A phenylalanine set in a stretch rich in glycine and proline was the landmark of this binding site on a transporter from Brevibacillus. The binder was a nanobody (VHH). Every structure and every effect on binding described here was predicted by computation, and none was measured.

Target sequence: MAYNFPPGPPGGGNFPGPPPGPPPSTIPFRGFQQQRFSSFRPCLFRNTFVWLRNGNQFWFYPVFVVPGGASGYRWTGNRWRFYALEIRRVEHFACF

Starting nanobody: QVQLVESGGGLVQAGGSLRLSCAASGITGSIVYMGWYRQAPGKERELVAGILIPINLKYYADSVKGRFTISRDNAKNTVYLQMNSLKPEDTAVYYCAALILGERPSFYWGQGTQVTVSS

Predicted structure:
């Protein structure tokens, strides 16, 4: 898979906002979709479930991907909040 | 209004060094990304180096790894690109870019600074 940093939007301007609604209510099984990627790029603009190495887990919506990490929105249980995530802290992730 | 101003470009001989600066002003939110891009004549704009600020994650294009270093000064909303061991292939207009949260996340570009590396 080729990896490139996204260019900024043409002429600058607005960046994608969070999803309009909550993530899926069903938590995926951890072992169901285990893919090894060097980045979140395949999951850009997709609801992505993240299992961190420290045991935390959450829905994430990546909108800006870099080598080794991403920024986007993390679901807090009642709202999306901007969040930056380093892939080396991630045990697994799966996007839908 | 948000403004990114690049400086530090110029003419340098191959093997030389330059330090680029990008100062952000008019900021009303958090800067979450700053990066350097470059565009040579007839080519597409390409990433050079960037920093994802909340987690201090720095990254580089393969063509500049080991020669270029990105850094920043939190107090001044300024990012730097130290360019060492410059090659004629590094000749380009270098652009600063930033992602700033504000009321909405927005991506901004500077106007660019010319770097010319002579043989």
């Amino acid at each position: 898979m080729a990896y490139n940093f996204p260019p900024g939007p043409p002429g600058g301007g607005n960046f994608p906002g969070p999803p309009p609604g909550p993530p899926p209510s069903t938590i995926p099984f951890r072992g169901f979709q285990q893919q090894r990627f060097s980045s979140f790029r395949p999951c850009l603009f997709r609801n992505t479930f993240v299992w961190l190495r420290n045991g935390n887990q959450f829905w994430f919506y990546p909108v800006f991907v870099v080598p080794g990490g991403a920024s986007g929105y993390r679901w807090t249980g009642n709202r999306w909040r901007f969040y930056a995530l380093e892939i080396r802290r991630v045990e697994h992730f799966a996007c839908f | 209004q948000v403004q990114l101003v690049e400086s530090g470009g110029g003419l340098v001989q191959a093997g030389g060094s330059l330090r680029l600066s990008c100062a952000a002003s008019g900021i009303t939110g958090s800067i979450v990304y700053m990066g350097w891009y470059r565009q040579a004549p007839g080519k597409e704009r390409e990433l050079v180096a960037g920093i994802l600020i909340p987690i201090n994650l720095k990254y580089y294009a393969d063509s500049v790894k080991g020669r270029f270093t990105i850094s920043r000064d939190n107090a001044k909303n300024t990012v730097y690109l130290q360019m060492n061991s410059l090659k004629p292939e590094d000749t380009a207009v270098y652009y600063c870019a930033a992602l700033i949260l504000g009321e909405r996340p927005s991506f901004y570009w500077g106007q660019g600074t010319q770097v010319t590396v002579s043989s």

Residues are numbered sequentially along each chain, not by an antibody scheme. In the starting model, the nanobody's CDR3 loop lay along that stretch, with backbone hydrogen bonds from Pro105 to the landmark, target Phe15, and from Phe107 to target Gly13. CDR1 met target Phe64 and Phe82, while CDR2 covered target Val66 to Gly68 and Ala84 to Glu86.

Each design mutated the baseline, the best nanobody so far, and was compared with it. Mutations were carried forward only when a design became the new baseline.

## Design 1: positions 33 and 106

Y33I and S106R gave a predicted gain, and this design became the baseline. Binder Ser106 had only grazed the target, whereas the longer arginine rested on target Gly13 and hydrogen-bonded to Asn14. Binder Ile33 kept the tyrosine's contact with target Phe64. The arginine's reach offered a plausible explanation, but neither mutation was tested alone.

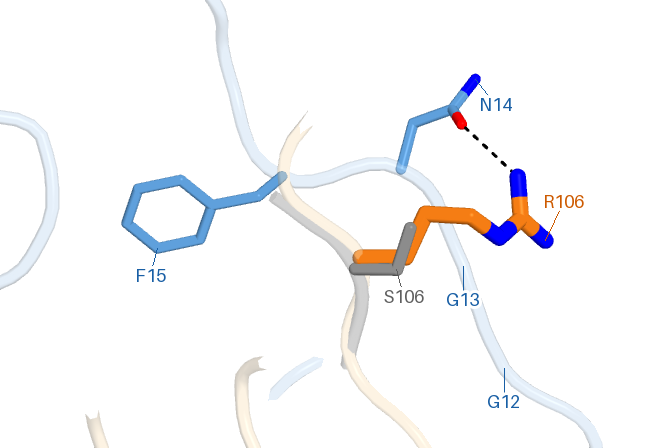
S106R beside target Gly12, Gly13, Asn14 and Phe15, with the old side chain gray, the new one orange and target residues blue. Only one of the repeated predictions is pictured each time, with dashes for its possible hydrogen bonds; the text follows the consensus of the predictions, so the two can differ.

## Design 2: positions 59 and 106

With Y59L and R106S, computed binding fell sharply. Binder Tyr59 had spanned target Val66 and Pro67, but leucine reached only Val66. Restoring serine removed the hydrogen bond to target Asn14, and binder Phe107 also left target Phe64. Aromatic rings stack well against proline, so losing the tyrosine may have contributed.

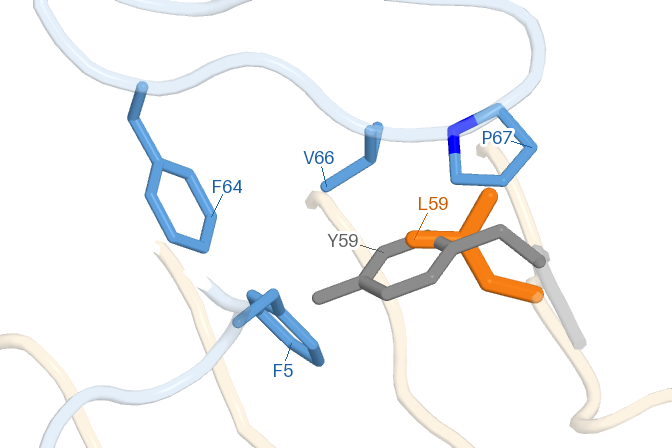
Y59L beside target Phe5, Phe64, Val66 and Pro67.

## Design 3: positions 54 and 59

P54L with Y59R was far inferior by the score. The nanobody could not be placed reliably, leaving no new contacts to inspect. Binder Pro54 had only brushed target Phe82, while Tyr59 had covered target Val66 and Pro67, a nonpolar patch that probably suited a charged arginine poorly.

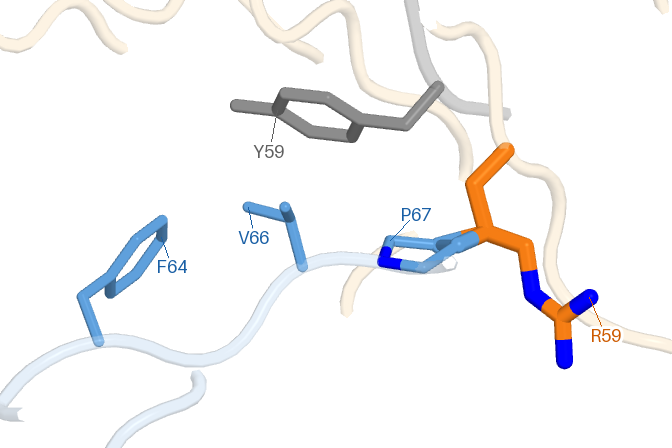
Y59R with target Phe64, Val66 and Pro67.

## Design 4: positions 55 and 99

I55M and L99I brought a predicted loss. Binder residue 55 exchanged target Leu85 for Arg89, and residue 99 exchanged target Phe82 for Phe64. Binder Phe107 also lost its packing against target Phe15 and Phe64. Both mutations preserved hydrophobic character, which suggested that side-chain shape mattered too.

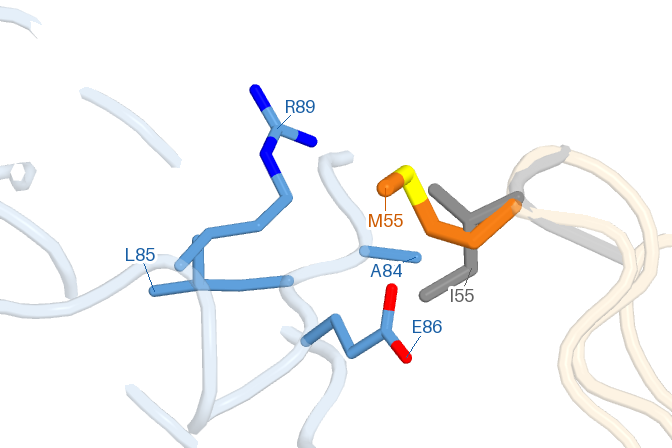
I55M near target Ala84, Leu85, Glu86 and Arg89.

## Design 5: positions 58 and 106

K58P and R106K left computed binding about level, and the baseline stood. Binder residue 58 had no stable contact before or after. Lys106 still lay against target Gly13 but lacked the hydrogen bond to Asn14, so that bond appeared dispensable here.

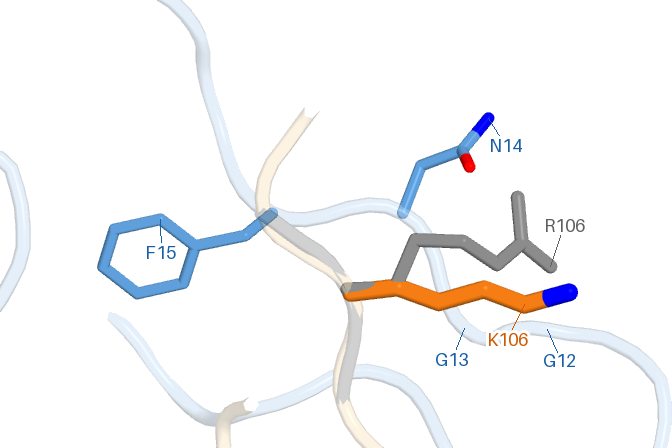
R106K alongside target Gly12, Gly13, Asn14 and Phe15.

## Design 6: positions 32 and 59

V32I and Y59P produced a large predicted loss. Both positions kept their target partners, Phe82 for residue 32 and Val66 and Pro67 for residue 59, yet binder Arg106 lost hold of target Gly13 and Asn14. Proline restricts the backbone and lacks an amide hydrogen, so it may have strained the nanobody, though the local contacts did not explain the drop.

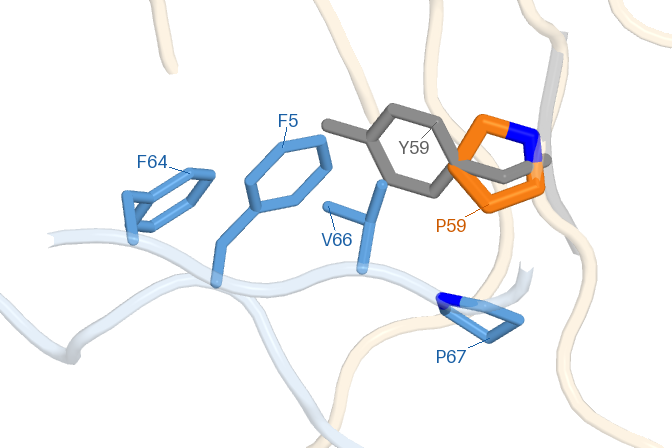
Y59P next to target Phe5, Phe64, Val66 and Pro67.

## Design 7: positions 52 and 59

Computed binding went far down with L52V and Y59L. Binder Leu52 had rested on target Ala84, which the shorter valine hardly reached, and Leu59 again missed target Pro67. Binder Arg106 slipped off target Gly13, while Phe107 traded target Phe64 for Phe5. Shrinking both side chains probably loosened the fit of CDR2.

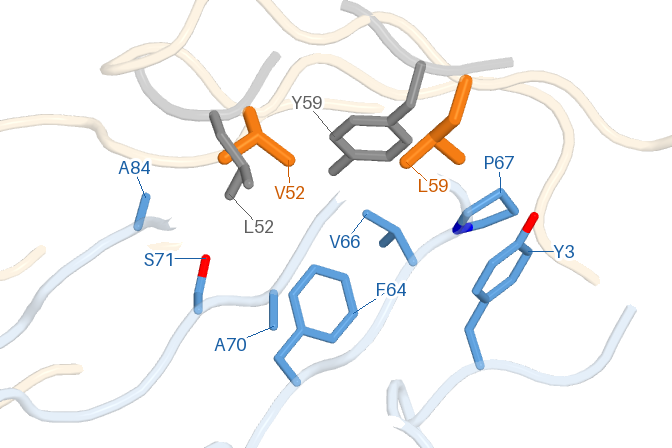
L52V and Y59L among target Phe64, Val66, Pro67, Ser71 and Ala84.

## Design 8: positions 54 and 106

P54V and R106K made no appreciable difference to the score and were not kept. Binder Val54 lost the proline's faint touch on target Phe82, and Lys106 merely skimmed target Gly13 and Phe15. Lysine again seemed an adequate substitute, even without the arginine's hydrogen bond.

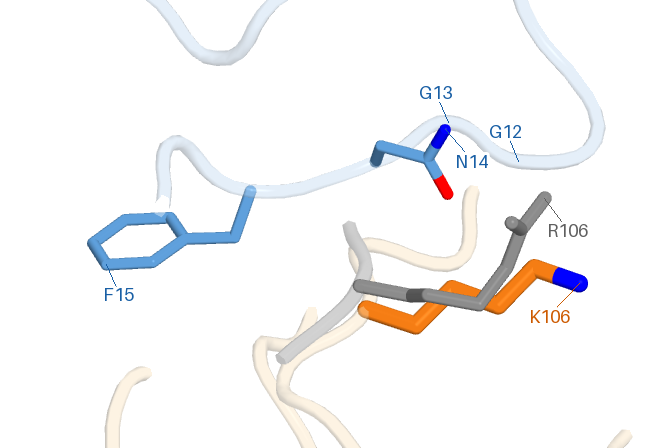
R106K with target Gly12, Gly13, Asn14 and Phe15.

## Design 9: positions 57 and 99

L57D and L99M led to a steep predicted loss, and no dependable model of the complex emerged. Binder Leu57 had lain against target Gly68 and Glu86, so an aspartate there may have been repelled by the glutamate. Methionine could also have disturbed the fit of binder residue 99 against target Phe15 and Phe82.

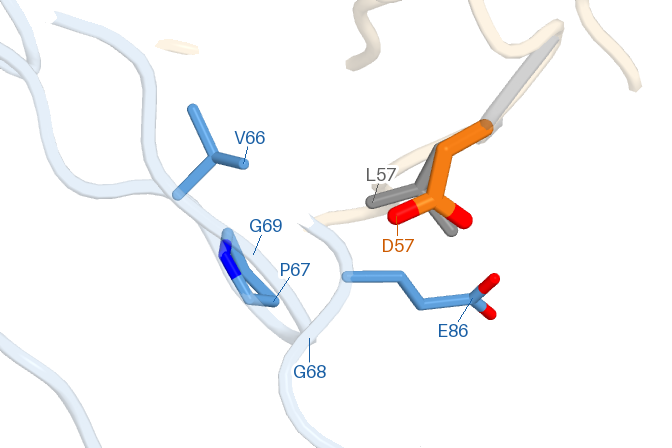
L57D, laid onto the earlier design's pose, near target Val66, Pro67, Gly68, Gly69 and Glu86.

## Design 10: positions 55 and 59

The design carrying I55L and Y59V was inferior by the score. Binder Leu55 kept the isoleucine's partners, but Val59 left target Val66 for Tyr3 and Phe5 while retaining Pro67. The nanobody shifted, losing the hydrogen bonds from its Pro105 to target Phe15 and from its Arg106 to target Asn14. Changes in CDR2 thus appeared to unsettle CDR3.

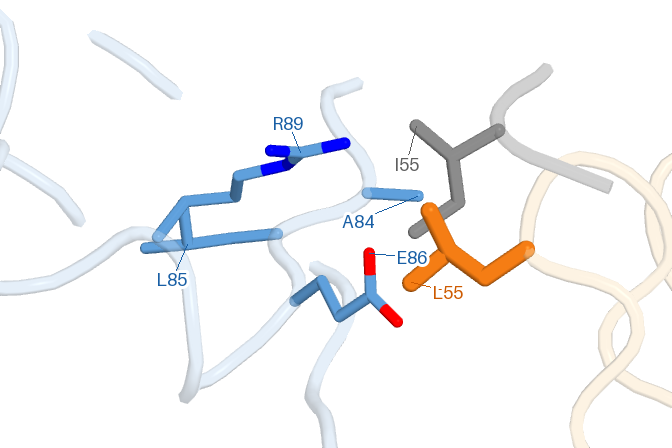
I55L beside target Ala84, Leu85, Glu86 and Arg89.

## Design 11: positions 99 and 106

L99F and R106K lowered computed binding. Binder Phe99 stayed on target Phe15 but swapped Phe82 for Phe64, as isoleucine had, and Lys106 touched target Asn14 without a hydrogen bond. Because R106K had been tolerated in other pairings, the bulky ring at position 99 was the likelier cause.

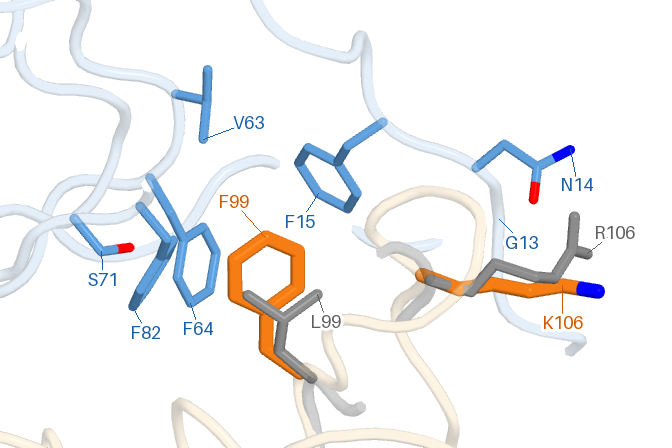
L99F and R106K among target Gly13, Asn14, Phe15, Phe64 and Phe82.

## Design 12: positions 55 and 59

Pairing I55K with Y59L scored far below the baseline and yielded no trustworthy placement. Binder Ile55 had covered target Ala84, Leu85 and Glu86. Lysine could in principle pair with that glutamate, but it may have sacrificed nonpolar packing, and Y59L had already accompanied large predicted losses.

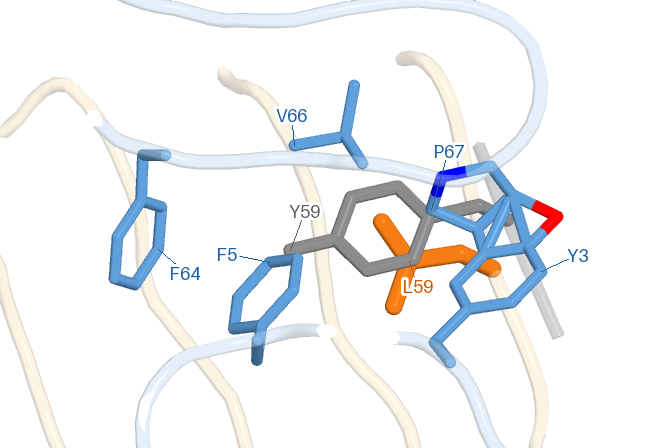
Y59L near target Tyr3, Phe5, Phe64, Val66 and Pro67.

## Design 13: positions 54 and 105

With P54E and P105L, computed binding went up, and both joined Y33I and S106R in the baseline. Binder Leu105 preserved the backbone hydrogen bond and packing with target Phe15 while also reaching Phe82. Binder Glu54 settled against that same Phe82, which proline had only brushed.

Elsewhere, binder Leu52 gained target Phe64 and Ala70, and Ala97 gained target Phe5, although Leu99 left target Phe82 and Phe107 left target Phe64. Better coverage of the aromatic surface probably helped, but the credit could not be divided between the mutations.

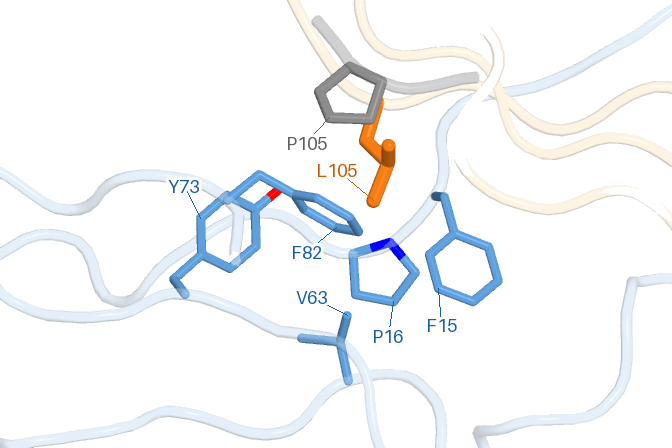
P105L among target Phe15, Pro16, Val63, Tyr73 and Phe82.

## Design 14: positions 99 and 108

L99V and Y108S gave a predicted loss against the new baseline. Binder Leu99 had touched target Phe5 and Phe15, whereas valine met only Phe64. Ser108 lost the tyrosine's contact with target Gly12, the nanobody moved, and its Arg106 and Phe107 lost packing along target Gly12 to Asn14. Glycine leaves the backbone exposed, and large side chains probably covered it better.

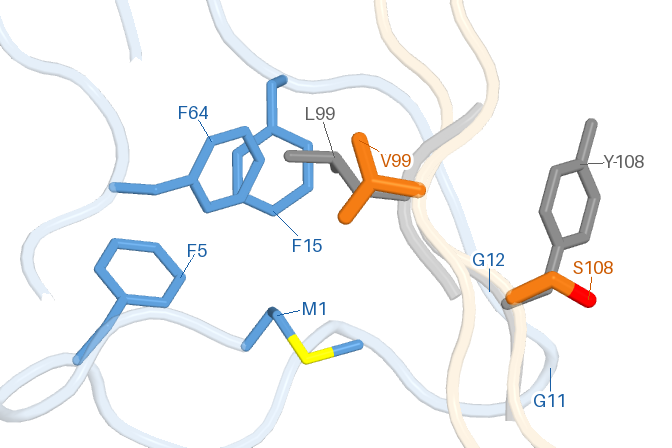
L99V and Y108S with target Phe5, Gly11, Gly12, Phe15 and Phe64.

## Design 15: positions 56 and 103

N56S with E103S proved inferior by the score. Neither binder position held a lasting contact before or after. Packing changed elsewhere, with binder Leu99 replacing Leu52 on target Phe64 and Arg106 replacing Phe107 on target Asn14, but these exchanges did not clearly explain the result.

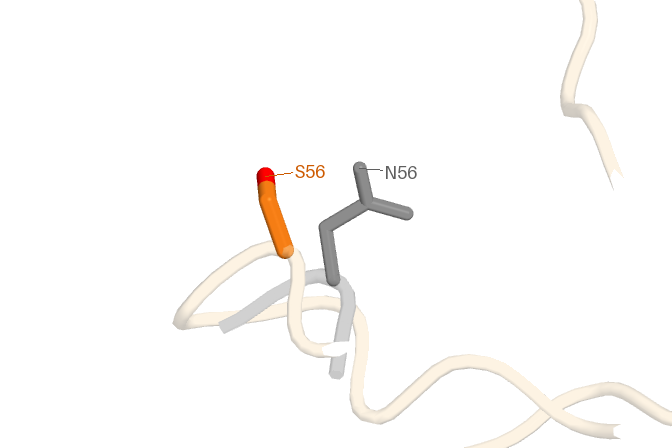
N56S, with no target residue close enough to be drawn.

## Design 16: positions 53 and 103

After I53T and E103S, computed binding was essentially unchanged, so the baseline stayed. Neither position engaged the target steadily in either form. The tolerance of E103S here pointed to N56S as the likelier cause of the previous loss, perhaps through the shape of the CDR2 loop.

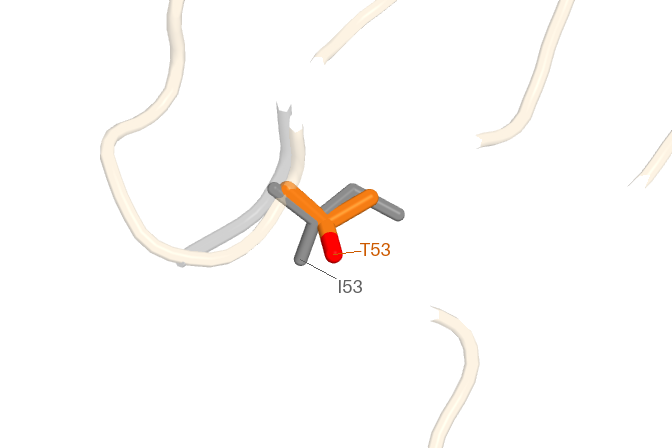
I53T, with no target residue near enough to appear.

## Design 17: positions 59 and 108

Y59H and Y108W sent computed binding sharply down, and the nanobody's position became uncertain. Binder Tyr59 had covered target Val66 and Pro67, and Tyr108 had covered target Gly12. Keeping aromatic rings was apparently not enough: histidine is smaller and more polar than tyrosine, and tryptophan is bulkier.

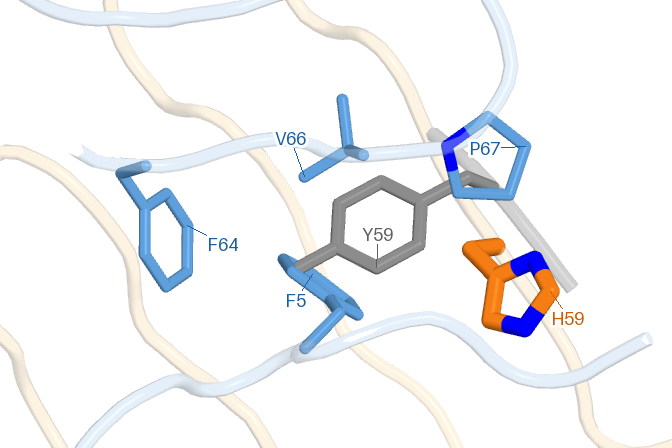
Y59H beside target Phe5, Phe64, Val66 and Pro67.

## Design 18: positions 52 and 104

L52Y and R104H resulted in a large predicted loss. Binder Tyr52 formed hydrogen bonds with target Ala70 and Ser71 but gave up the leucine's contact with Phe64, while His104 stayed on target Asn14. Among other rearrangements, binder Ile55, Ala97 and Phe107 lost target Leu85, Phe5 and Gly12, respectively. The new hydrogen bonds may not have repaid the cost of accommodating a larger, more polar side chain.

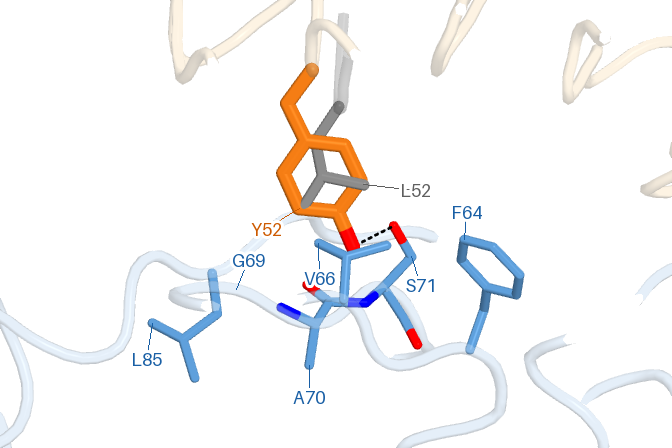
L52Y among target Phe64, Val66, Gly69, Ala70, Ser71 and Leu85.

## What the predictions favored

Design 13 was the best overall, carrying Y33I, P54E, P105L and S106R. It was far superior to the starting nanobody by the score, and its interface was predicted with moderate confidence.

Final nanobody: QVQLVESGGGLVQAGGSLRLSCAASGITGSIVIMGWYRQAPGKERELVAGILIEINLKYYADSVKGRFTISRDNAKNTVYLQMNSLKPEDTAVYYCAALILGERLRFYWGQGTQVTVSS

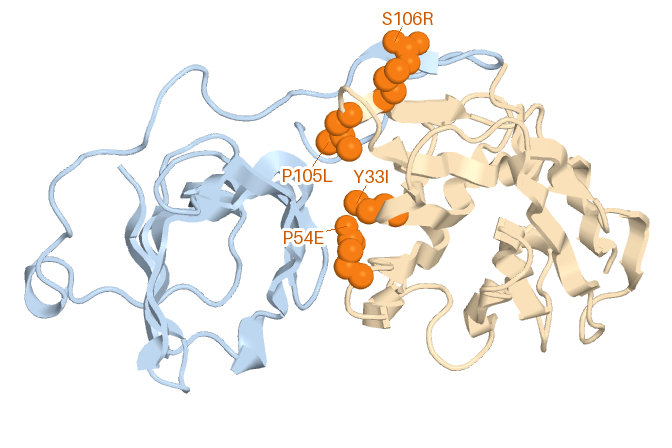
The whole final complex, with the target pale blue, the binder pale orange and the side chains that differ from the start as orange spheres.

The predictions favored a CDR3 running along the target's glycine-rich strand, with backbone hydrogen bonds from binder positions 105 and 107 to target Phe15 and Gly13. Binder Phe107 and Tyr108 covered that strand, beside a long, positively charged arginine or lysine at 106. The target's Phe5, Phe15, Phe64 and Phe82 were met mainly by aliphatic side chains: binder Val32, Ile33 and leucines at 52, 99, 101 and 105, with Glu54 also lying on Phe82.

In CDR2, the predictions favored nonpolar Ile55 and Leu57, and especially Tyr59 over target Val66 and Pro67. Every design replacing binder Tyr59 or Leu99 scored lower, though always with a second mutation present. On the same paired evidence, the changes to avoid were charges at 55, 57 or 59, a smaller or bulkier residue at 52, replacement of Tyr108 or Asn56, and hydrogen bonds gained at the expense of hydrophobic fit.